Designing a minibinder for a DUF4440 domain protein

The target is a DUF4440 domain-containing protein from Actinomycetota. Its site lies along a helix near the start of the chain and extends onto a neighbouring strand and loops.

Target sequence: MNDTKQSAEDLAILAQLNNDYVHSDQFNDVQRFSEFLAEDFIVQTPGVTRNREEFLEYIAKPRPFKDLAVHDVNIRILSDVALIHARATYTMLDDGVHQEALYTDTYQKREGTWVCVAACAIAPGA

The starting binder has 63 residues: NLTDEELKRLREAIAAAERIIERMKAAGKNSVAAEVLLDYAKREGDLEAAEFLLKKTEKMAAQ

Predicted starting complex, target first:
Amino acid sequence: MNDTKQSAEDLAILAQLNNDYVHSDQFNDVQRFSEFLAEDFIVQTPGVTRNREEFLEYIAKPRPFKDLAVHDVNIRILSDVALIHARATYTMLDDGVHQEALYTDTYQKREGTWVCVAACAIAPGA
Amino acid sequence: NLTDEELKRLREAIAAAERIIERMKAAGKNSVAAEVLLDYAKREGDLEAAEFLLKKTEKMAAQ
């Protein structure tokens, strides 16, 4: 079976979903998140785990950072699961300090549609 | 394996996508998704995928 065309189509969708995630995170787009986050979505950041509803509540609040951007995006399609690895950069509003995080987001194709089932972010090095 | 003509078309599609991405960057547009698609096209070396991804890149640039 030739998966190259199917992989290209899925890749285009996943790349747009990564853009939408980043944009929605910066600009409080709760509605867009509600469209692609799975019902069983969880997100983990240092010291915090949130389910879908907790995350949507968090996103609805003023963002404490600006200039959210992503770099080194690597999308790996593993059958009906996909991983998006990347490095995010942003600037904290309270002190102007530049920050970055490494993240991996997990998508699953459910009934023909890619939905985000998990997100995980860590700080580089400790 | 691609024929010589198909290889030429592949290189032309990649070069076209690269030019679009450069214009997006110059215009201050977010080119991250287009860059992901371009990297895929370069790695796979498949003409149909490259032309598909070029078409997607053109749509992204027009938004």

Binder helix 2 lays V32, A33, V36, L37 and Y40 against a largely nonpolar patch that includes target A8, L11, A12, A15, V70, V73 and I75. Binder helix 3 adds F52, L53, K56 and a salt bridge from E48 to target K5. All structures and outcomes here are predicted by a model, and none has been checked in the laboratory. Each candidate makes replacements in the current lead, initially the starting binder, and is compared with it.

What happens with A33H/L37F/A49Y, in helices 2 and 3?

Prediction: Computed binding goes down sharply. Binder A33 and L37 fit against target L11, A12 and A15, while A49 grazes target T4 and A8. With rings at all three positions, no reliable complex emerges. Crowding is plausible, but no single replacement can be blamed.

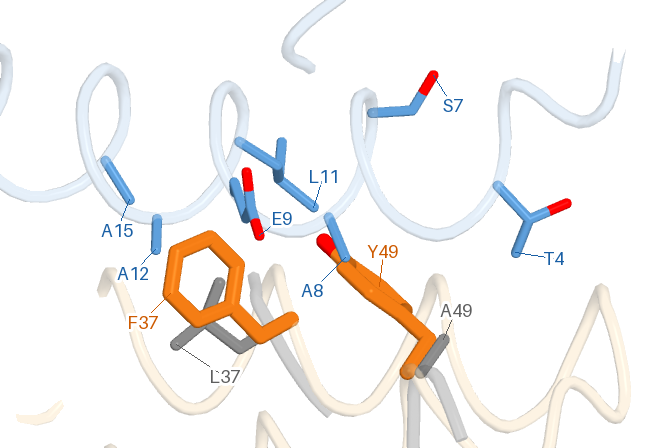
L37F and A49Y, overlaid on the earlier pose near target T4, A8, L11 and A12, with old side chains gray, new ones orange and target residues blue. Each close-up shows one of several predicted models, with close polar atoms joined by dashes; the text goes by what most predictions agree on, which may be fewer bonds.

How does F52H, in helix 3, fare?

Prediction: It is a much poorer predicted binder. Phenylalanine rests on target A8 and E9, whereas histidine leaves the binder's placement uncertain. A smaller, more polar ring probably covers this surface less well.

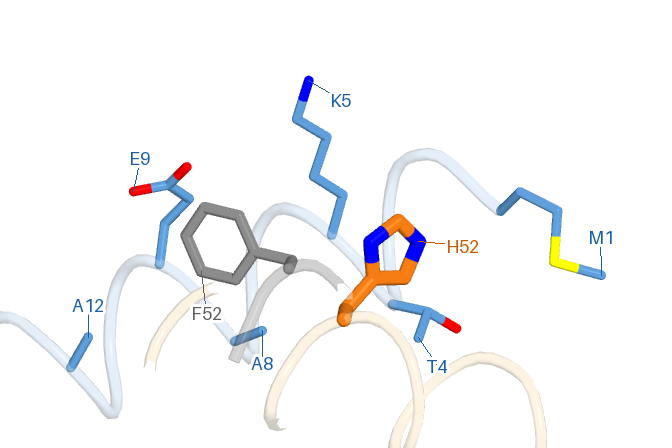
F52H beside target K5, A8, E9 and A12.

What does the loop replacement N30Y do?

Prediction: The candidate is far inferior by the score. The asparagine only brushes target N19, yet tyrosine yields no dependable pose. So faint a contact does not explain the loss; the loop's shape may depend on asparagine.

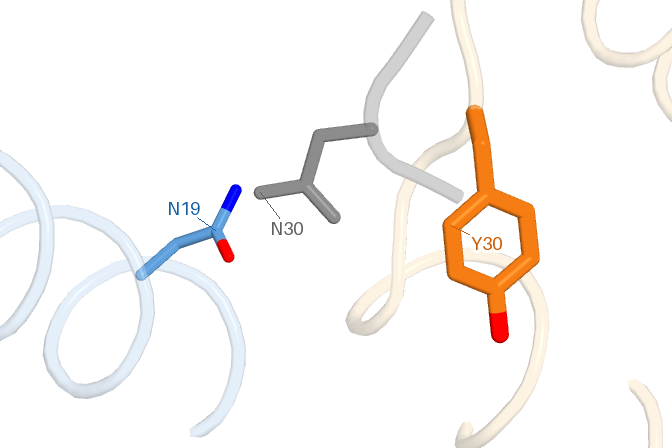
N30Y near target N19.

What follows from V36E/D46T/F52I?

Prediction: Computed binding drops steeply, and the model cannot settle on a complex. Binder V36 sits among target L11, A15, V73 and I75, where burying a charge should be costly. However, the contacts of D46 with target T4 and of F52 with target A8 and E9 are also at stake, so the causes cannot be separated.

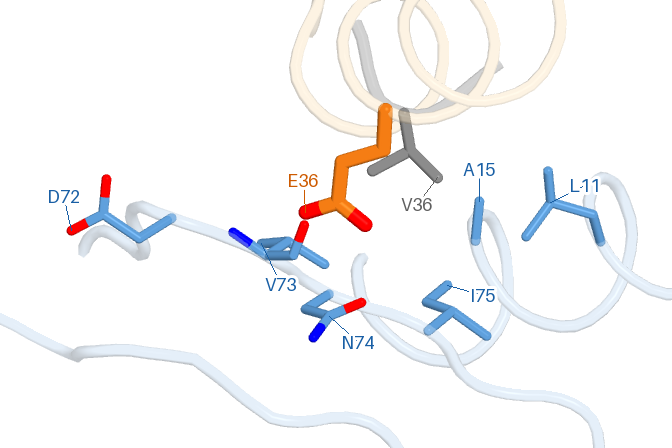
V36E, overlaid on the earlier pose among target L11, A15, V73 and I75.

How does K56Q, in helix 3, compare?

Prediction: It is a better predicted binder and becomes the current lead. Glutamine lies against target A12 as lysine did, and binder E44 now reaches target T4. A neutral side chain may suit the neighbouring alanine better than a charged one.

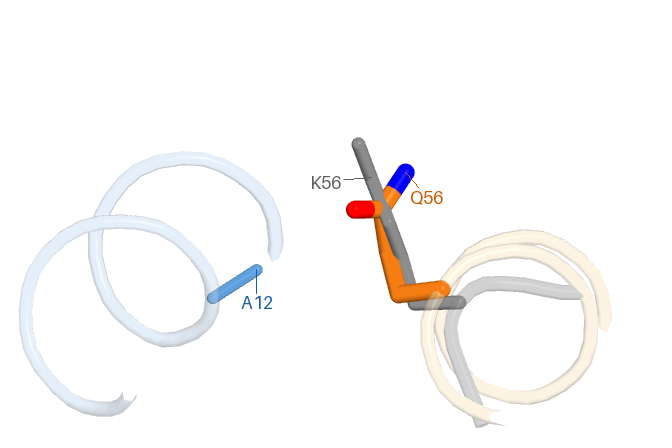
K56Q next to target A12.

What is the effect of F52K?

Prediction: Computed binding goes far down. The ring lying on target A8 and E9 is gone, and no convincing pose remains. Lysine could in principle pair with E9, but its flexible chain seems a poor substitute for a flat, nonpolar face.

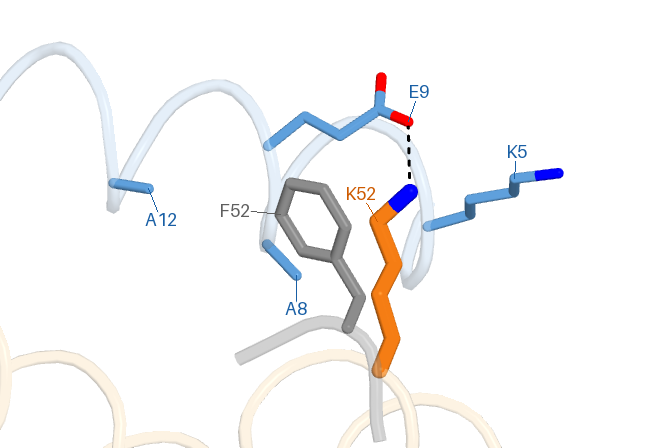
F52K with target K5, A8, E9 and A12.

And what of F52Y?

Prediction: This is a much poorer predicted binder. Tyrosine still covers target A8 and E9, and binder Y40 gains a hydrogen bond to the backbone of target I75. But binder V32 loses target V73, and V36 loses target L11 and A15. In this setting, the added hydroxyl appears to unsettle the packing of helix 2.

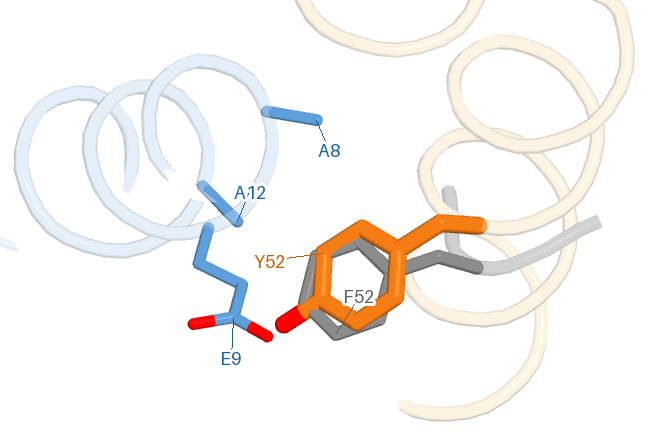
F52Y alongside target A8, E9 and A12.

Where does V36L, in helix 2, leave the design?

Prediction: It ends up far inferior by the score. Valine nestles among target L11, A15, V73 and I75, while leucine gives no trustworthy complex. Both are nonpolar, so the likely issue is the longer side chain's fit.

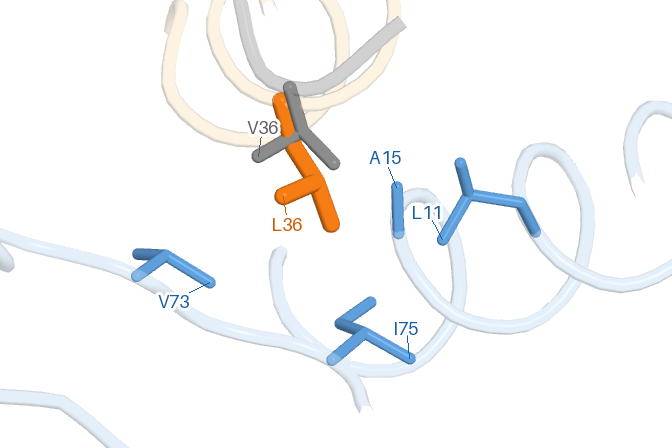
V36L among target L11, A15, V73 and I75.

What comes of M60H, late in helix 3?

Prediction: Computed binding falls a long way. Methionine has no lasting contact, whereas histidine touches and hydrogen-bonds to target Q16. At the other end, binder Y40 loses its hydrogen bond to the backbone of target T4, and E44 also leaves T4. A new bond at the rim evidently need not improve the whole interface.

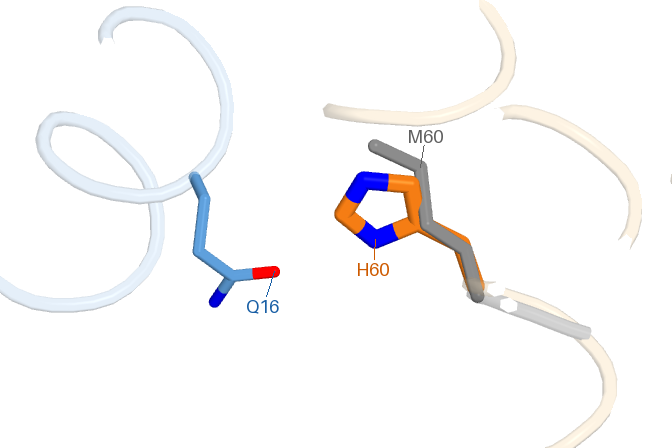
M60H near target Q16.

How does the loop replacement D46T do alone?

Prediction: It is a poorer predicted binder. Aspartate sits against target T4, which threonine only skims. Binder F52 gains target A12, but L53 loses target A8 and Q56 loses target A12. This suggests that the loop helps position helix 3.

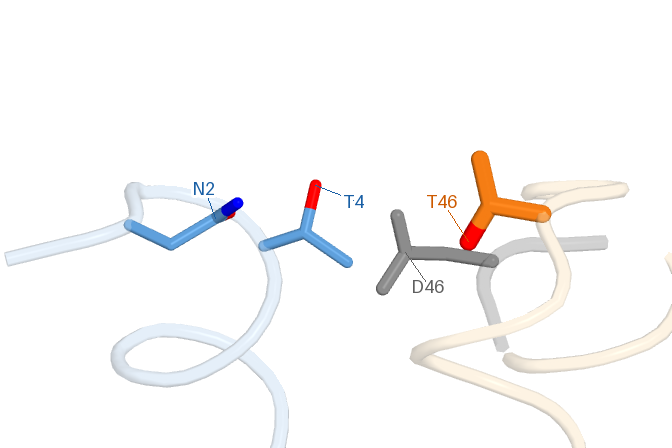
D46T by target N2 and T4.

What about D46Y?

Prediction: By the score, it is greatly inferior. With a bulky ring in place of the aspartate beside target T4, no clear pose is found. Since threonine also falls short, aspartate's charge or its influence on the loop may matter as well as size.

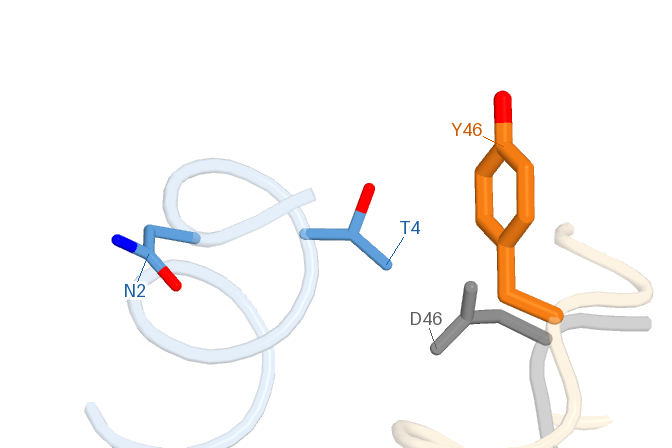
D46Y by target N2 and T4.

What does E44R, in helix 2, bring?

Prediction: Computed binding goes down heavily. Glutamate touches target T4, while arginine leaves the complex unresolved. The reversed charge may be unwelcome near target K5 or may disturb the binder itself.

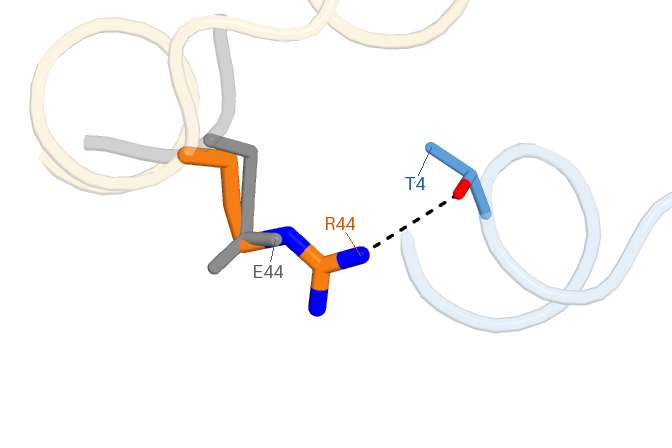
E44R near target T4.

How does Y40F, also in helix 2, turn out?

Prediction: It is superior by the score and becomes the current lead, retaining Q56. Removing the hydroxyl removes the hydrogen bond to target T4, but the ring now rests on T4 as well as target S7, A8 and L11. Binder A49 gains target T4, although V36 loses target A15. The ring's packing seems to matter more than the bond.

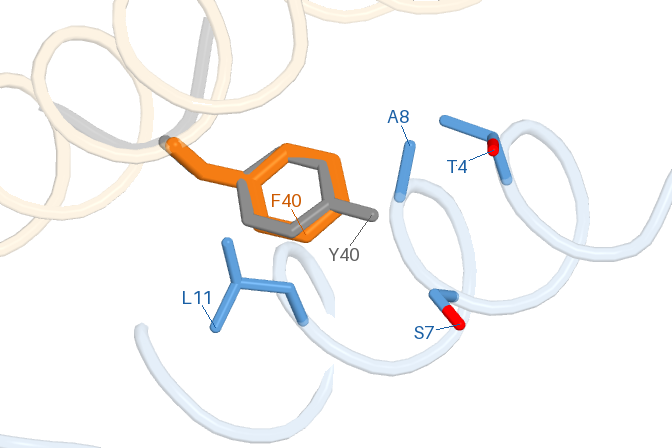
Y40F against target T4, S7, A8 and L11.

What happens with S31T/A41M/F52Y?

Prediction: Computed binding goes up, and all three replacements enter the current lead. Binder positions 31 and 41 make no persistent target contact before or after. Y52 covers target K5, A8 and E9, as F52 does in the preceding lead, and binder D46 gains a hydrogen bond to target N2. None can take the credit alone. F52Y did badly earlier, so its effect probably depends on the accompanying changes, which now include F40.

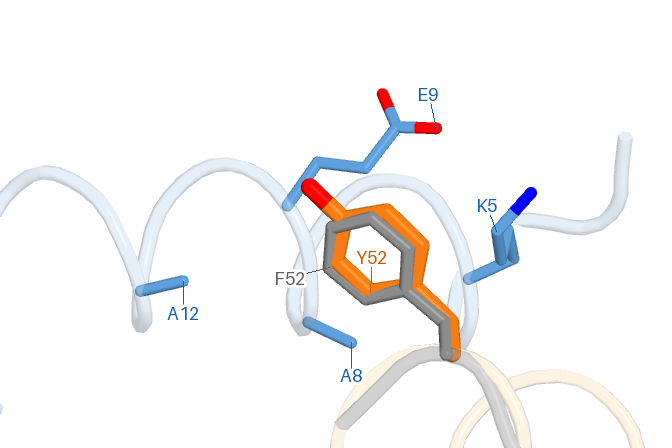
F52Y with target K5, A8, E9 and A12.

What is the result of F40L/A49H/Y52F?

Prediction: The candidate is a far poorer predicted binder, and its pose shifts. Leucine keeps only target L11 from the ring's contacts. Histidine adds target A8 and a hydrogen bond to target S7, while F52 moves onto target T4 and K5. Despite new contacts elsewhere, binder V32 leaves target V70 and V73, and V36 leaves target L11. The replacements' separate shares are unknown.

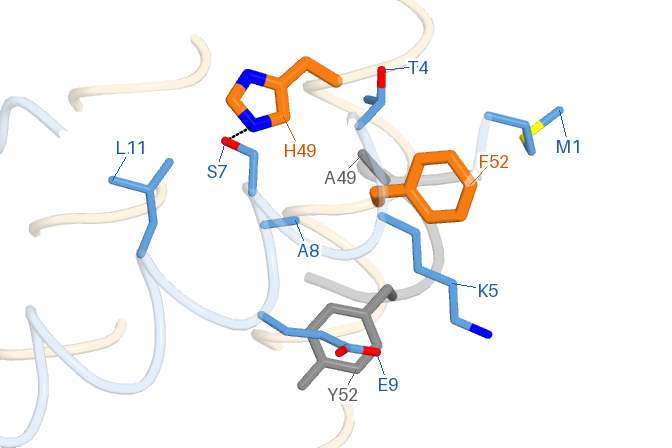
Y52F and A49H near target T4, K5, S7, A8 and E9.

How does F40I compare?

Prediction: Computed binding is much lower. Isoleucine retains target L11 but gives up T4, S7 and A8. Again binder V32 loses target V70 and V73, and V36 loses target L11. A broad ring at position 40 appears to keep helix 2 seated.

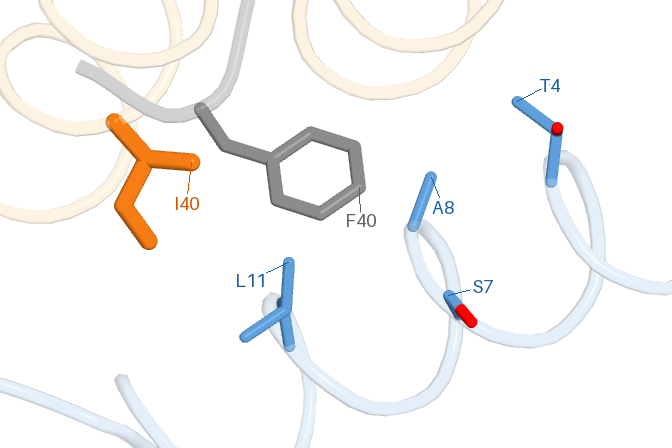
F40I beside target T4, S7, A8 and L11.

The best design overall carries S31T/Y40F/A41M/F52Y/K56Q. It is a far better predicted binder than the start, and its interface is modelled with confidence.

Final sequence: NLTDEELKRLREAIAAAERIIERMKAAGKNTVAAEVLLDFMKREGDLEAAEYLLKQTEKMAAQ

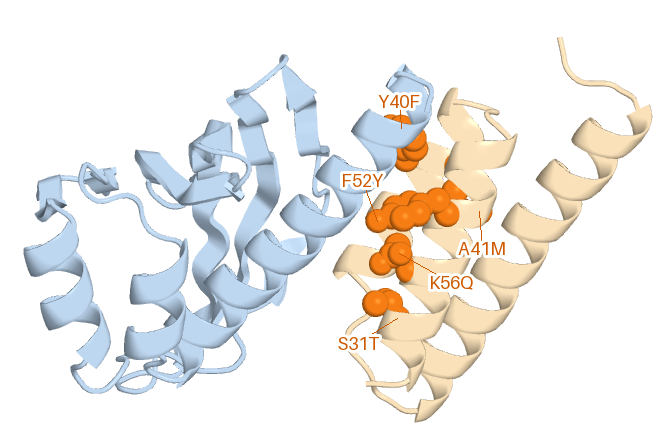
The final complex, with the target pale blue, the binder pale orange and side chains that differ from the start as orange spheres.

The predictions favor a closely fitted nonpolar face on binder helix 2. V32 meets target V70 and V73, A33 and L37 cover target L11, A12 and A15, and a compact valine at 36 fits among target L11, A15, V73 and I75. Position 40 is best served by phenylalanine, spanning target T4, S7, A8 and L11.

On helix 3, they favor a six-membered aromatic ring at 52 over target A8 and E9, with tyrosine succeeding only alongside other changes. Binder L53 covers target A8, and neutral Q56 meets target A12. Acidic E44, D46 and E48 line the edge formed by target N2, T4 and K5, and the leads all keep a small alanine at 49.

The predictions argue against leucine at 36, isoleucine at 40, histidine or lysine at 52, tyrosine at 30, and the tested departures from acidic residues at 44 and 46. They also disfavor gaining a hydrogen bond at the expense of the surrounding packing.